# Interface mutations in a minibinder against a thioesterase superfamily protein

The binder covers a surface made largely of loops on a thioesterase superfamily protein from Alphaproteobacteria, where acidic side chains lie among exposed leucines. All structures, and every verdict on whether a mutation strengthens, weakens or preserves binding, are computed rather than measured.

Target sequence: MTDDLLEETLLPVPDGYEQMNWSRGFGRQIGPLYERQGEGQAYSRAFRVEEHHTNGMGNCHGGMLMAFADTAFGHAVTVAHHRYWVTVRLLTDFVSAAHLGDWVEGSAEITGEEDGFITVSGKIWVGERTVMTGSGVFKALGERP

Starting binder, 82 residues: SREGYNPIIRLLEDAAEEARRQGKTKAERTFRRIVLYAKSFRDRGPDEEAKALFARAIKVLRRYGFPDFADELAEESKAMGF

The predicted pose of the binder on its target:
């Protein structure tokens, strides 16, 4: 997130979420993003749909949801293995819209591992409404510090 | 009521225009973001998020130096049952 894009928090950040401190690159441009650690390997990532996320008609752009899915689903690798990773495949179904002002959450679980390739099953939601379901394949790289 | 949002939206649009006239760019941008959220909640809900937004907007209006608009928003929000 850049300071020029979001200067005031207008809606509360749900309990347990902390803003991700991304200073550069695409992650900064699509932010602010948030993360919450649960018990064990449980986690979620989130964002508030802002104007710069929308298609200009008040709905979150499908490309933004894909970008969010990439980081939200891939994070399962980080949580489980503490390793860097790259995306090999990201397959999603857009089930419903996310709207301006929605608190969008996402998470994934590991479903398989072979030769450094890690498969996940993921979901993106607003409250009880499913926005996106999907699966991913990630290639684990070097260990994180 | 969805129509009860319209006076609040107009009030916030007026505040944004006054901020623009005063050259308060950060205030104007913030108030216009609030307008966009309010329209989204008017069109689809949820009212609970709108209540939180308006409570925050009252504080933001006061902090940026628009206390008359803040007072008006408090009155309109109360009239909606917020």
């Amino acid at each position: 997130m850049t300071d020029d894009l979001l200067e005031e928090t207008l809606l509360p950040v749900p309990d347990g979420y902390e803003q991700m401190n991304w200073s550069r690159g695409f992650g900064r441009q699509i932010g602010p993003l948030y993360e919450r650690q649960g018990e064990g390997q449980a986690y979620s990532r989130a964002f508030r749909v802002e104007e710069h996320h929308t298609n200009g008609m008040g709905n979150c752009h499908g490309g933004m949801l894909m970008a969010f899915a990439d980081t939200a689903f891939g994070h399962a690798v980080t949580v489980a293995h503490h390793r860097y990773w790259v995306t090999v495949r990201l397959l999603t179904d857009f089930v419903s819209a996310a709207h301006l002002g929605d608190w969008v959450e996402g998470s994934a679980e590991i479903t398989g591992e072979e030769d450094g390739f890690i498969t996940v099953s993921g979901k993106i939601w607003v409250g009880e409404r499913t926005v996106m379901t999907g699966s991913g394949v990630f290639k684990a790289l070097g260990e994180r510090p | 009521s969805r129509e009860g949002y319209n006076p609040i939206i107009r009030l916030l649009e007026d505040a944004a225009e006054e901020a623009r006239r005063q050259g308060k760019t950060k205030a104007e941008r913030t108030f216009r973001r609030i307008v966009l959220y309010a329209k989204s909640f008017r069109d689809r809900g949820p009212d609970e998020e709108a209540k939180a937004l308006f409570a925050r907007a009252i504080k933001v209006l006061r902090r940026y130096g628009f206390p008359d608009f803040a007072d008006e928003l408090a009155e309109e929000s109360k009239a909606m049952g917020f």

The target presents a loop from Glu7 to Leu11, a patch around Glu50 and Glu51, and a segment from His99 to Asp102. The binder faces them with helix 2, which includes positions 26 to 44, and helix 3, which includes positions 49 to 64. Each variant mutates the running best, initially the starting binder. Residues belong to the binder unless marked as the target's.

## p.Ser40Ala + p.Arg44Glu + p.Arg63His

Ser40 and Arg44 hydrogen-bond to the backbone of target Leu100, while Arg44 and Arg63 form salt bridges with target Asp102 and Glu8, respectively. The variant is predicted to bind far less tightly than the running best. No reliable pose emerges, but Glu44 would plausibly repel target Asp102.

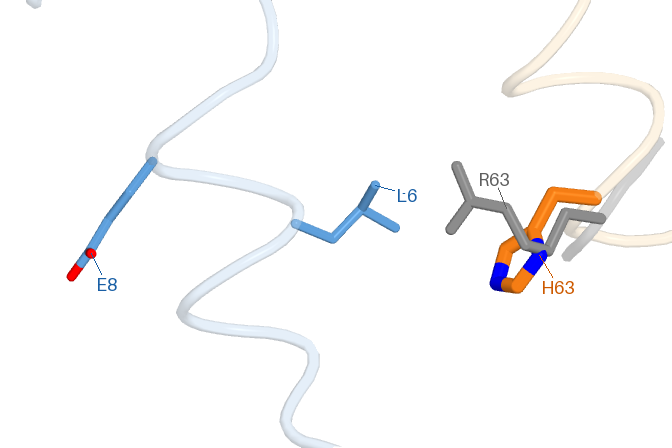
Close-up of p.Arg63His with target Leu6 and Glu8, showing the old side chain in gray, the new in orange and target residues in blue. These views use one predicted model apiece and draw its polar contacts as dashes; only those that persist from model to model count as bonds in the text.

## p.Leu36Met + p.Arg56Ala + p.Arg63Ile

Leu36 rests against target Glu51, and both arginines pair with target Glu8. The predicted affinity trails that of the running best. Met36 adds target Leu100, Ala56 retains only target Leu10, and Ile63 meets target Leu6. These nonpolar contacts apparently cannot replace two salt bridges.

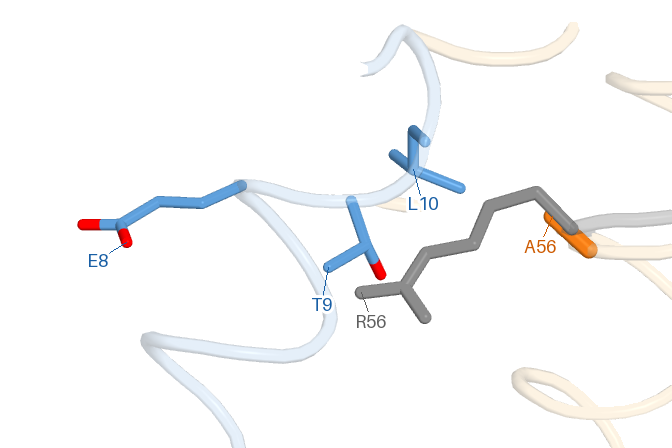
Mutation p.Arg56Ala with target Glu8, Thr9 and Leu10.

## p.Lys26His + p.Arg33Thr + p.Phe41His

Lys26 grazes target Glu7, Arg33 links target Glu8, Leu10 and Glu50, and Phe41 covers target Leu11 and Gly101. Considered together, the mutations tend to worsen modelled binding. The binder shifts, Thr33 hydrogen-bonds to the backbone of target Glu51, and neither histidine holds a contact. Tyr37 also loses several partners, suggesting wider disruption.

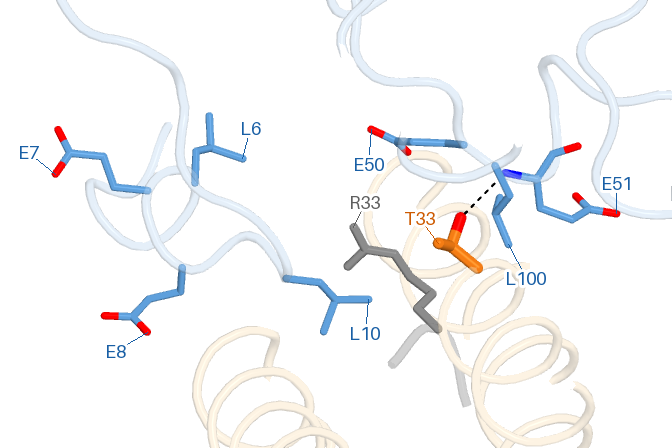
Mutation p.Arg33Thr with target Glu8, Leu10, Glu50 and Glu51.

## p.Leu36Glu + p.Arg44Pro + p.Ala52Met

Leu36 touches target Glu51, Arg44 engages target His99, Leu100 and Asp102, and Ala52 just reaches target Pro12. Were the binder to take on these mutations, the expected result would be a large loss of binding. Its placement is uncertain, though proline may distort helix 2 and Glu36 may repel target Glu51.

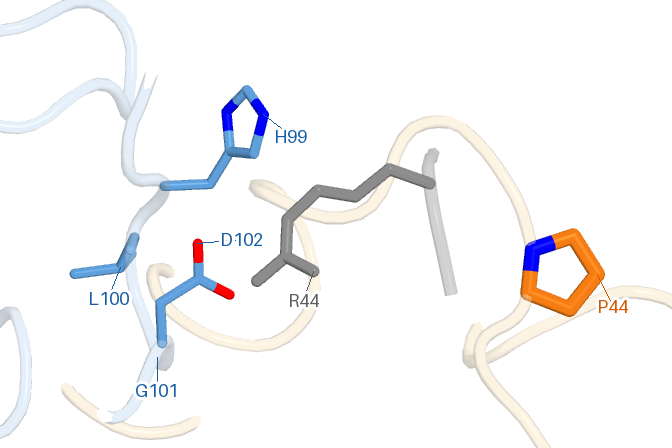
Mutation p.Arg44Pro, laid onto the earlier design's pose, with target His99 to Asp102.

## p.Arg33Lys + p.Ile34Tyr + p.Arg56Asn

All three original residues contact target Leu10, and Arg33 and Arg56 pair with target Glu50 and Glu8, respectively. The modelled complex holds together less tightly than that of the running best. Its geometry is unresolved, so disturbed packing around target Leu10 is only a possible cause.

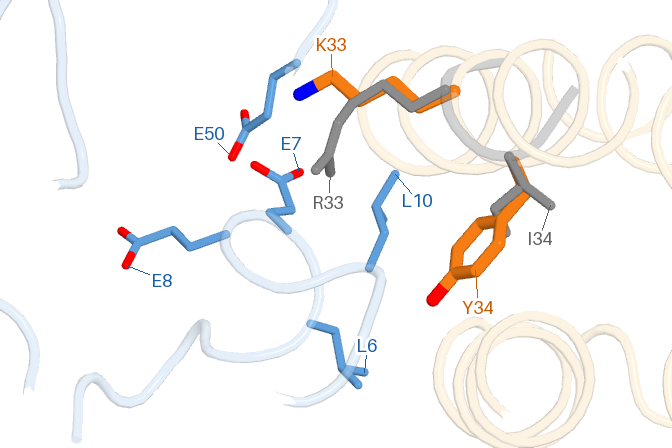
Mutations p.Arg33Lys + p.Ile34Tyr with target Glu8, Leu10 and Glu50.

## p.Tyr37Ile + p.Ser40Tyr + p.Glu49Gln

Tyr37 lies against target Leu10, Leu11, Leu100 and Gly101 and hydrogen-bonds to target Glu50. Ser40 holds target Leu100, and Glu49 pairs with target Arg48. The computed affinity falls far below that of the running best, with no dependable pose. Isoleucine lacks tyrosine's ring and hydroxyl, and Tyr40 may be too bulky.

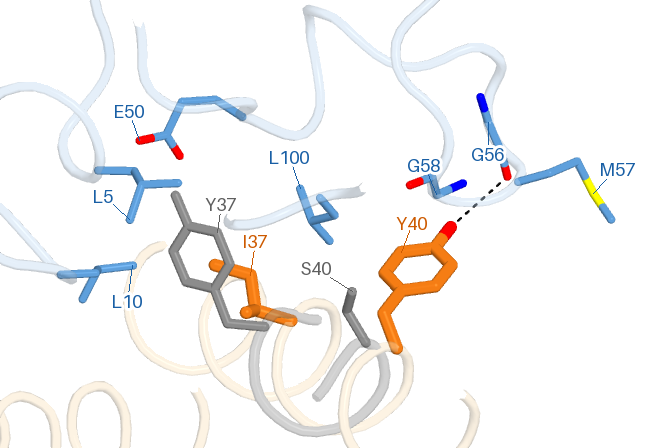
Mutations p.Tyr37Ile + p.Ser40Tyr with target Leu10, Glu50 and Leu100.

## p.Lys26Ile + p.Ala52Leu + p.Leu53Arg

Lys26 and Ala52 skim target Glu7 and Pro12, respectively, while Leu53 meets target Leu11. Taken together, these mutations sharply worsen predicted binding. The new contacts are unknown, but Arg53 could place an unwelcome charge near target Leu11 and Arg48.

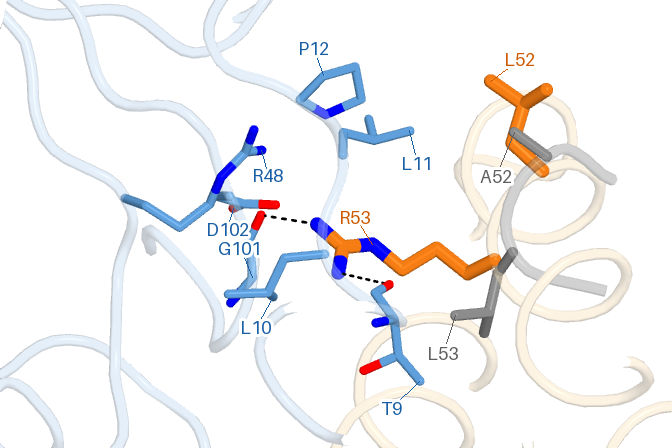
Mutations p.Ala52Leu + p.Leu53Arg with target Leu11, Pro12 and Arg48.

## p.Ser40Phe + p.Arg44Asn + p.Leu53Trp

Ser40 and Arg44 grip the backbone of target Leu100, and Leu53 touches target Leu11. Adopting these mutations would bring a large predicted loss of binding. The binder cannot be placed reliably. Phenylalanine cannot supply serine's hydrogen bond, and asparagine lacks arginine's reach and charge, either of which may matter.

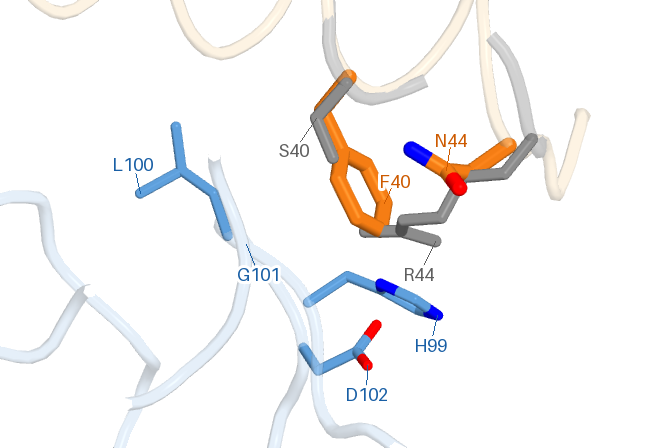
Mutations p.Ser40Phe + p.Arg44Asn, laid onto the earlier design's pose, with target His99 to Asp102.

## p.Arg29Gln + p.Thr30Lys + p.Ser40Gln

Arg29 brushes target Glu7, Thr30 sits against target Glu8, and Ser40 bonds to target Leu100. The variant is expected to bind much less tightly than the running best. No trustworthy pose results, although glutamine may be too long to reproduce serine's close approach to the target backbone.

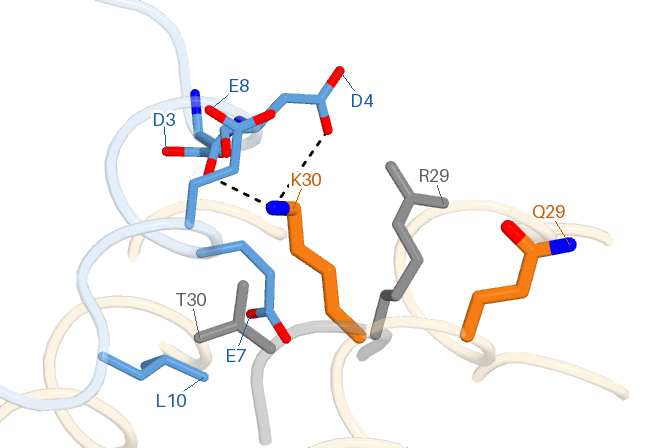
Mutations p.Arg29Gln + p.Thr30Lys with target Glu7, Glu8 and Leu10.

## p.Thr30Ser + p.Arg33Lys + p.Leu36Tyr

Thr30 contacts target Glu8, Arg33 pairs with target Glu50, and Leu36 touches target Glu51. The modelled affinity trails that of the running best, and the pose is uncertain. Both Lys33 variants fare worse, hinting that charge alone cannot replace arginine's branched hydrogen-bonding group, though neither isolates that mutation.

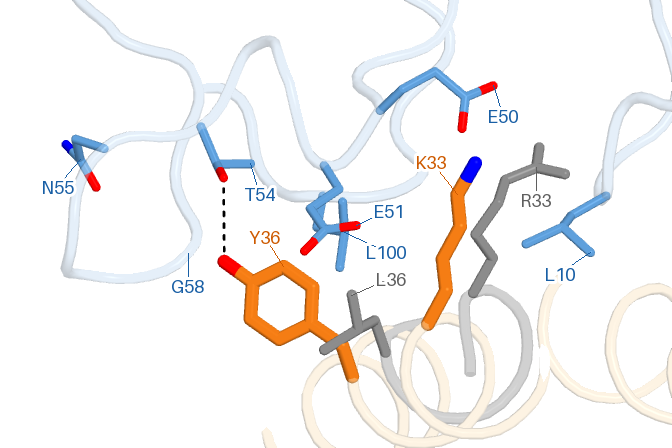
Mutations p.Arg33Lys + p.Leu36Tyr with target Leu10, Glu50 and Glu51.

## p.Lys26Tyr + p.Thr30Lys + p.Tyr64Lys

Lys26 lies at the edge of target Glu7, while Thr30 touches target Glu8 and Tyr64 hydrogen-bonds to it. This combination tends to worsen computed binding. Without a settled pose the cause is unclear, but a long lysine may fit poorly in place of Thr30.

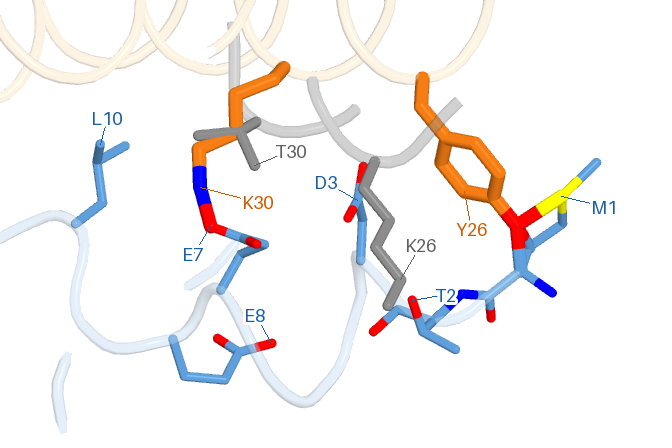
Mutations p.Lys26Tyr + p.Thr30Lys with target Asp3, Glu7 and Glu8.

## p.Lys26Arg + p.Arg29His + p.Pro46Lys

Lys26 and Arg29 only graze target Glu7, and Pro46, in a loop, has no stable target contact. Were the binder to take on these mutations, the predicted result would be a large improvement in binding. Arg26 settles against target Leu6, His29 hydrogen-bonds to target Glu7, and Lys46 finds no steady partner. Tyr37 adds packing against target Glu50, while Glu49 and Leu53 release target Arg48 and Leu11. A firmer hold on the target's acidic loop may explain the gain, perhaps helped by the charge of Lys46. All three mutations are carried forward.

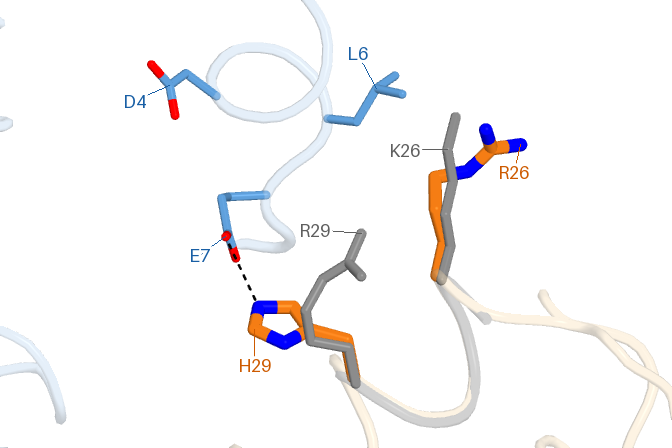
Mutations p.Lys26Arg + p.Arg29His with target Asp4, Leu6 and Glu7.

## p.His29Arg + p.Leu36Arg + p.Met80Leu

His29 bonds to target Glu7, Leu36 lies against target Glu51 and Leu100, and Met80, in helix 4, makes no steady target contact. The predicted complex is far weaker than that of the running best. Arg36 gains a salt bridge to target Glu51, but Arg29 lets go of target Glu7 and Arg26 of target Leu6. Those losses may outweigh the new charge pair.

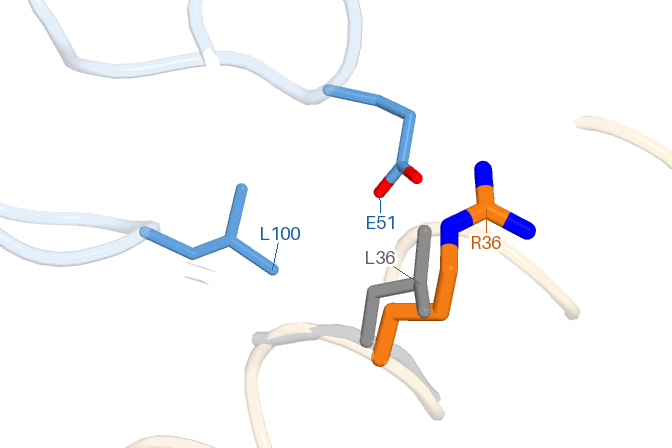
Mutation p.Leu36Arg with target Glu51 and Leu100.

## p.Glu28Ala + p.Val60Leu + p.Arg63Lys

Glu28 has no lasting target contact, whereas Val60 touches target Glu8 and Arg63 pairs with it. The predicted affinity far exceeds that of the running best. Leu60 and Lys63 keep the same interactions and Ala28 adds none, so the contacts do not explain the gain. Removing a negative charge may ease the approach to an acidic surface, and leucine may fill space better. This variant becomes the running best.

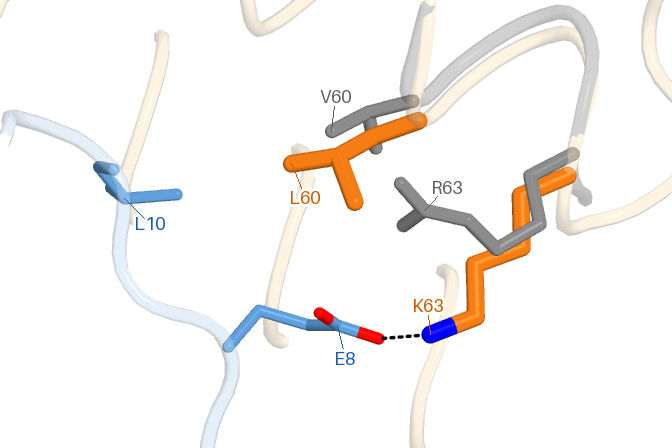
Mutations p.Val60Leu + p.Arg63Lys with target Glu8 and Leu10.

## p.Ser40Met + p.Ala52Phe + p.Tyr64Lys

Ser40 hydrogen-bonds to target Leu100, Ala52 skims target Leu11, and Tyr64 hydrogen-bonds to target Glu8. Considered as a set, the mutations greatly worsen modelled binding. Phe52 spreads over target Leu10 to Pro12 and Lys64 pairs with target Glu8, but Met40 only brushes target Gly58 and Leu100. Leu36 and Tyr37 also lose packing, suggesting that the new helix 3 contacts cannot offset a loosened helix 2.

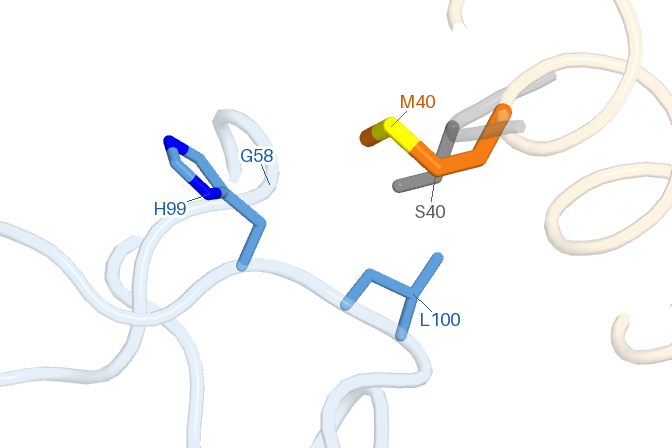
Mutation p.Ser40Met with target Gly58, His99 and Leu100.

## p.Tyr37Gln + p.Arg44Lys + p.Leu60Met

Tyr37 spans the centre of the site, Arg44 engages target His99, Leu100 and Asp102, and Leu60 touches target Glu8. Taking on these mutations would cause a large computed loss of binding. No clear pose is found, but glutamine probably cannot match an aromatic ring among the target's leucines.

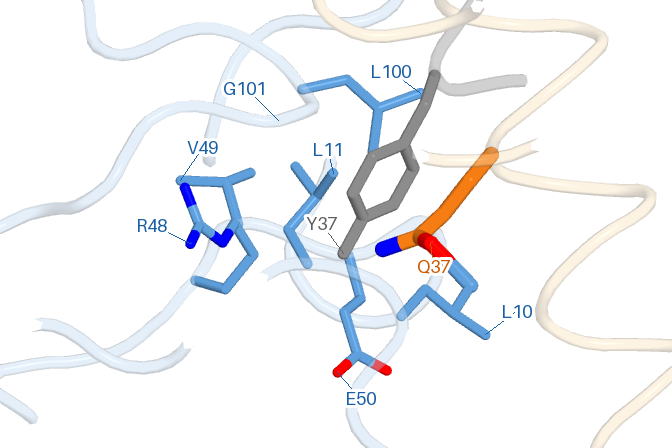
Mutation p.Tyr37Gln with target Leu10, Leu11, Glu50 and Leu100.

## p.His29Ser + p.Arg44Met + p.Tyr64Ala

His29, Arg44 and Tyr64 make polar contacts with target Glu7, Asp102 and Glu8, respectively. The variant is predicted to bind far less tightly than the running best. Ser29 and Ala64 disengage, and Met44 keeps only target His99. Lys46 now pairs with target Asp102, though close to the like charge of target Arg129, and apparently cannot compensate.

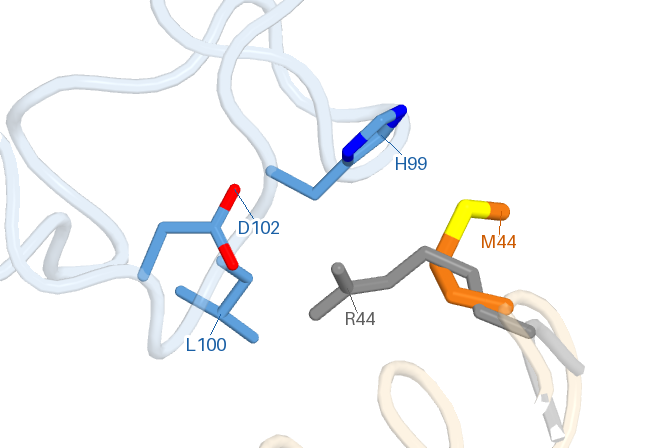
Mutation p.Arg44Met with target His99, Leu100 and Asp102.

## p.Arg56Gln + p.Leu60Val + p.Tyr64Arg

Arg56, Leu60 and Tyr64 converge on target Glu8. The expected affinity falls short of that of the running best. Gln56 keeps target Thr9 and Leu10 but loses the salt bridge, Val60 still touches target Glu8, and Arg64 pairs with target Glu7 and Glu8. His29 and Arg33 lose their bonds to target Glu7, so Arg64 may displace existing interactions as it adds its own.

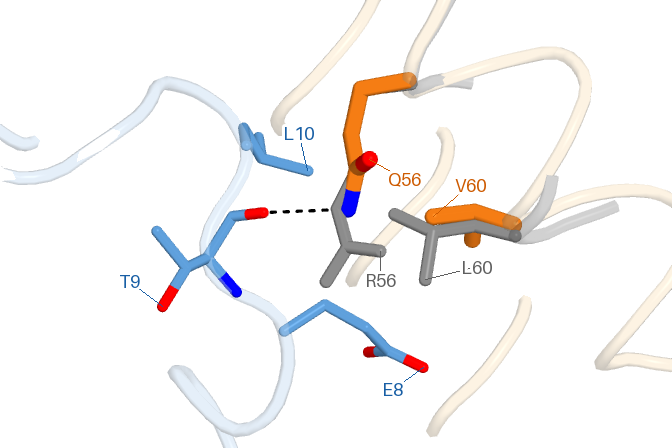
Mutations p.Arg56Gln + p.Leu60Val with target Glu8, Thr9 and Leu10.

## p.Leu36Ile + p.Phe41Val + p.Ala52Arg

Leu36 contacts target Glu51 and Leu100, Phe41 covers target Leu11 and Gly101, and Ala52 grazes target Leu11. Together, the mutations strongly worsen predicted binding. Ile36 keeps both partners, Arg52 scarcely reaches target Pro12, and Val41 loses steady contact. The missing aromatic cover is a likely contributor.

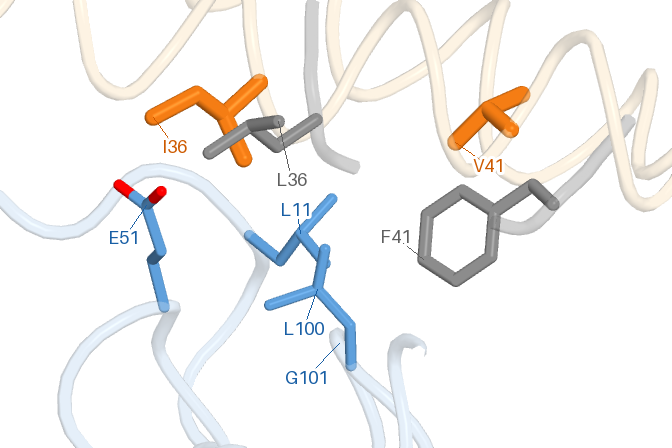
Mutations p.Leu36Ile + p.Phe41Val with target Leu11, Glu51, Leu100 and Gly101.

## The resulting design and the target's preferences

The overall best carries p.Lys26Arg + p.Glu28Ala + p.Arg29His + p.Pro46Lys + p.Val60Leu + p.Arg63Lys. It has a confidently modelled interface and is predicted to bind far better than the starting binder.

Final sequence: SREGYNPIIRLLEDAAEEARRQGKTRAAHTFRRIVLYAKSFRDRGKDEEAKALFARAIKLLRKYGFPDFADELAEESKAMGF

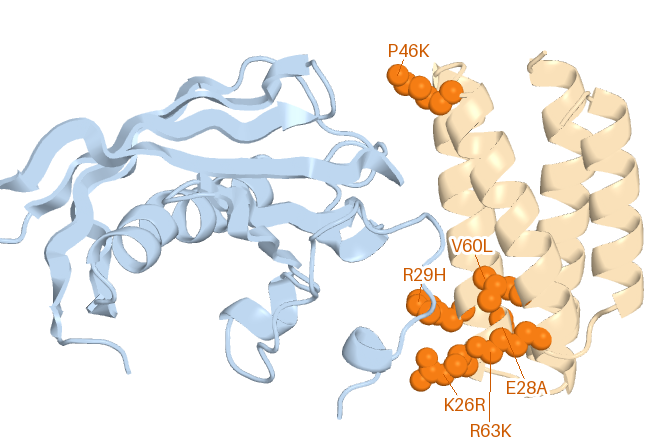
The whole final complex, with the target in pale blue, the binder in pale orange and side chains that differ from the start as orange spheres.

No mutation is tested alone, so preferences at single positions remain inferences. On helix 2, the predictions favor aromatic Tyr37 and Phe41 against the target's leucines, a small hydrogen-bonding Ser40 at the backbone of target Leu100, and long, basic Arg33 and Arg44 reaching target Glu50 and Asp102. Nonpolar Ile34 and Leu36 flank this core.

Along the target's acidic loop, they favor Arg26 and His29 as hydrogen-bond partners for target Leu6 and Glu7. Target Glu8 is best surrounded by positive Arg56 and Lys63, the hydroxyl of Tyr64, and packing from Thr30 and Leu60. The predictions disfavor bulk at position 40, removing the rings at 37 or 41, and replacing the arginines at 33, 44 or 56, even when new contacts appear elsewhere.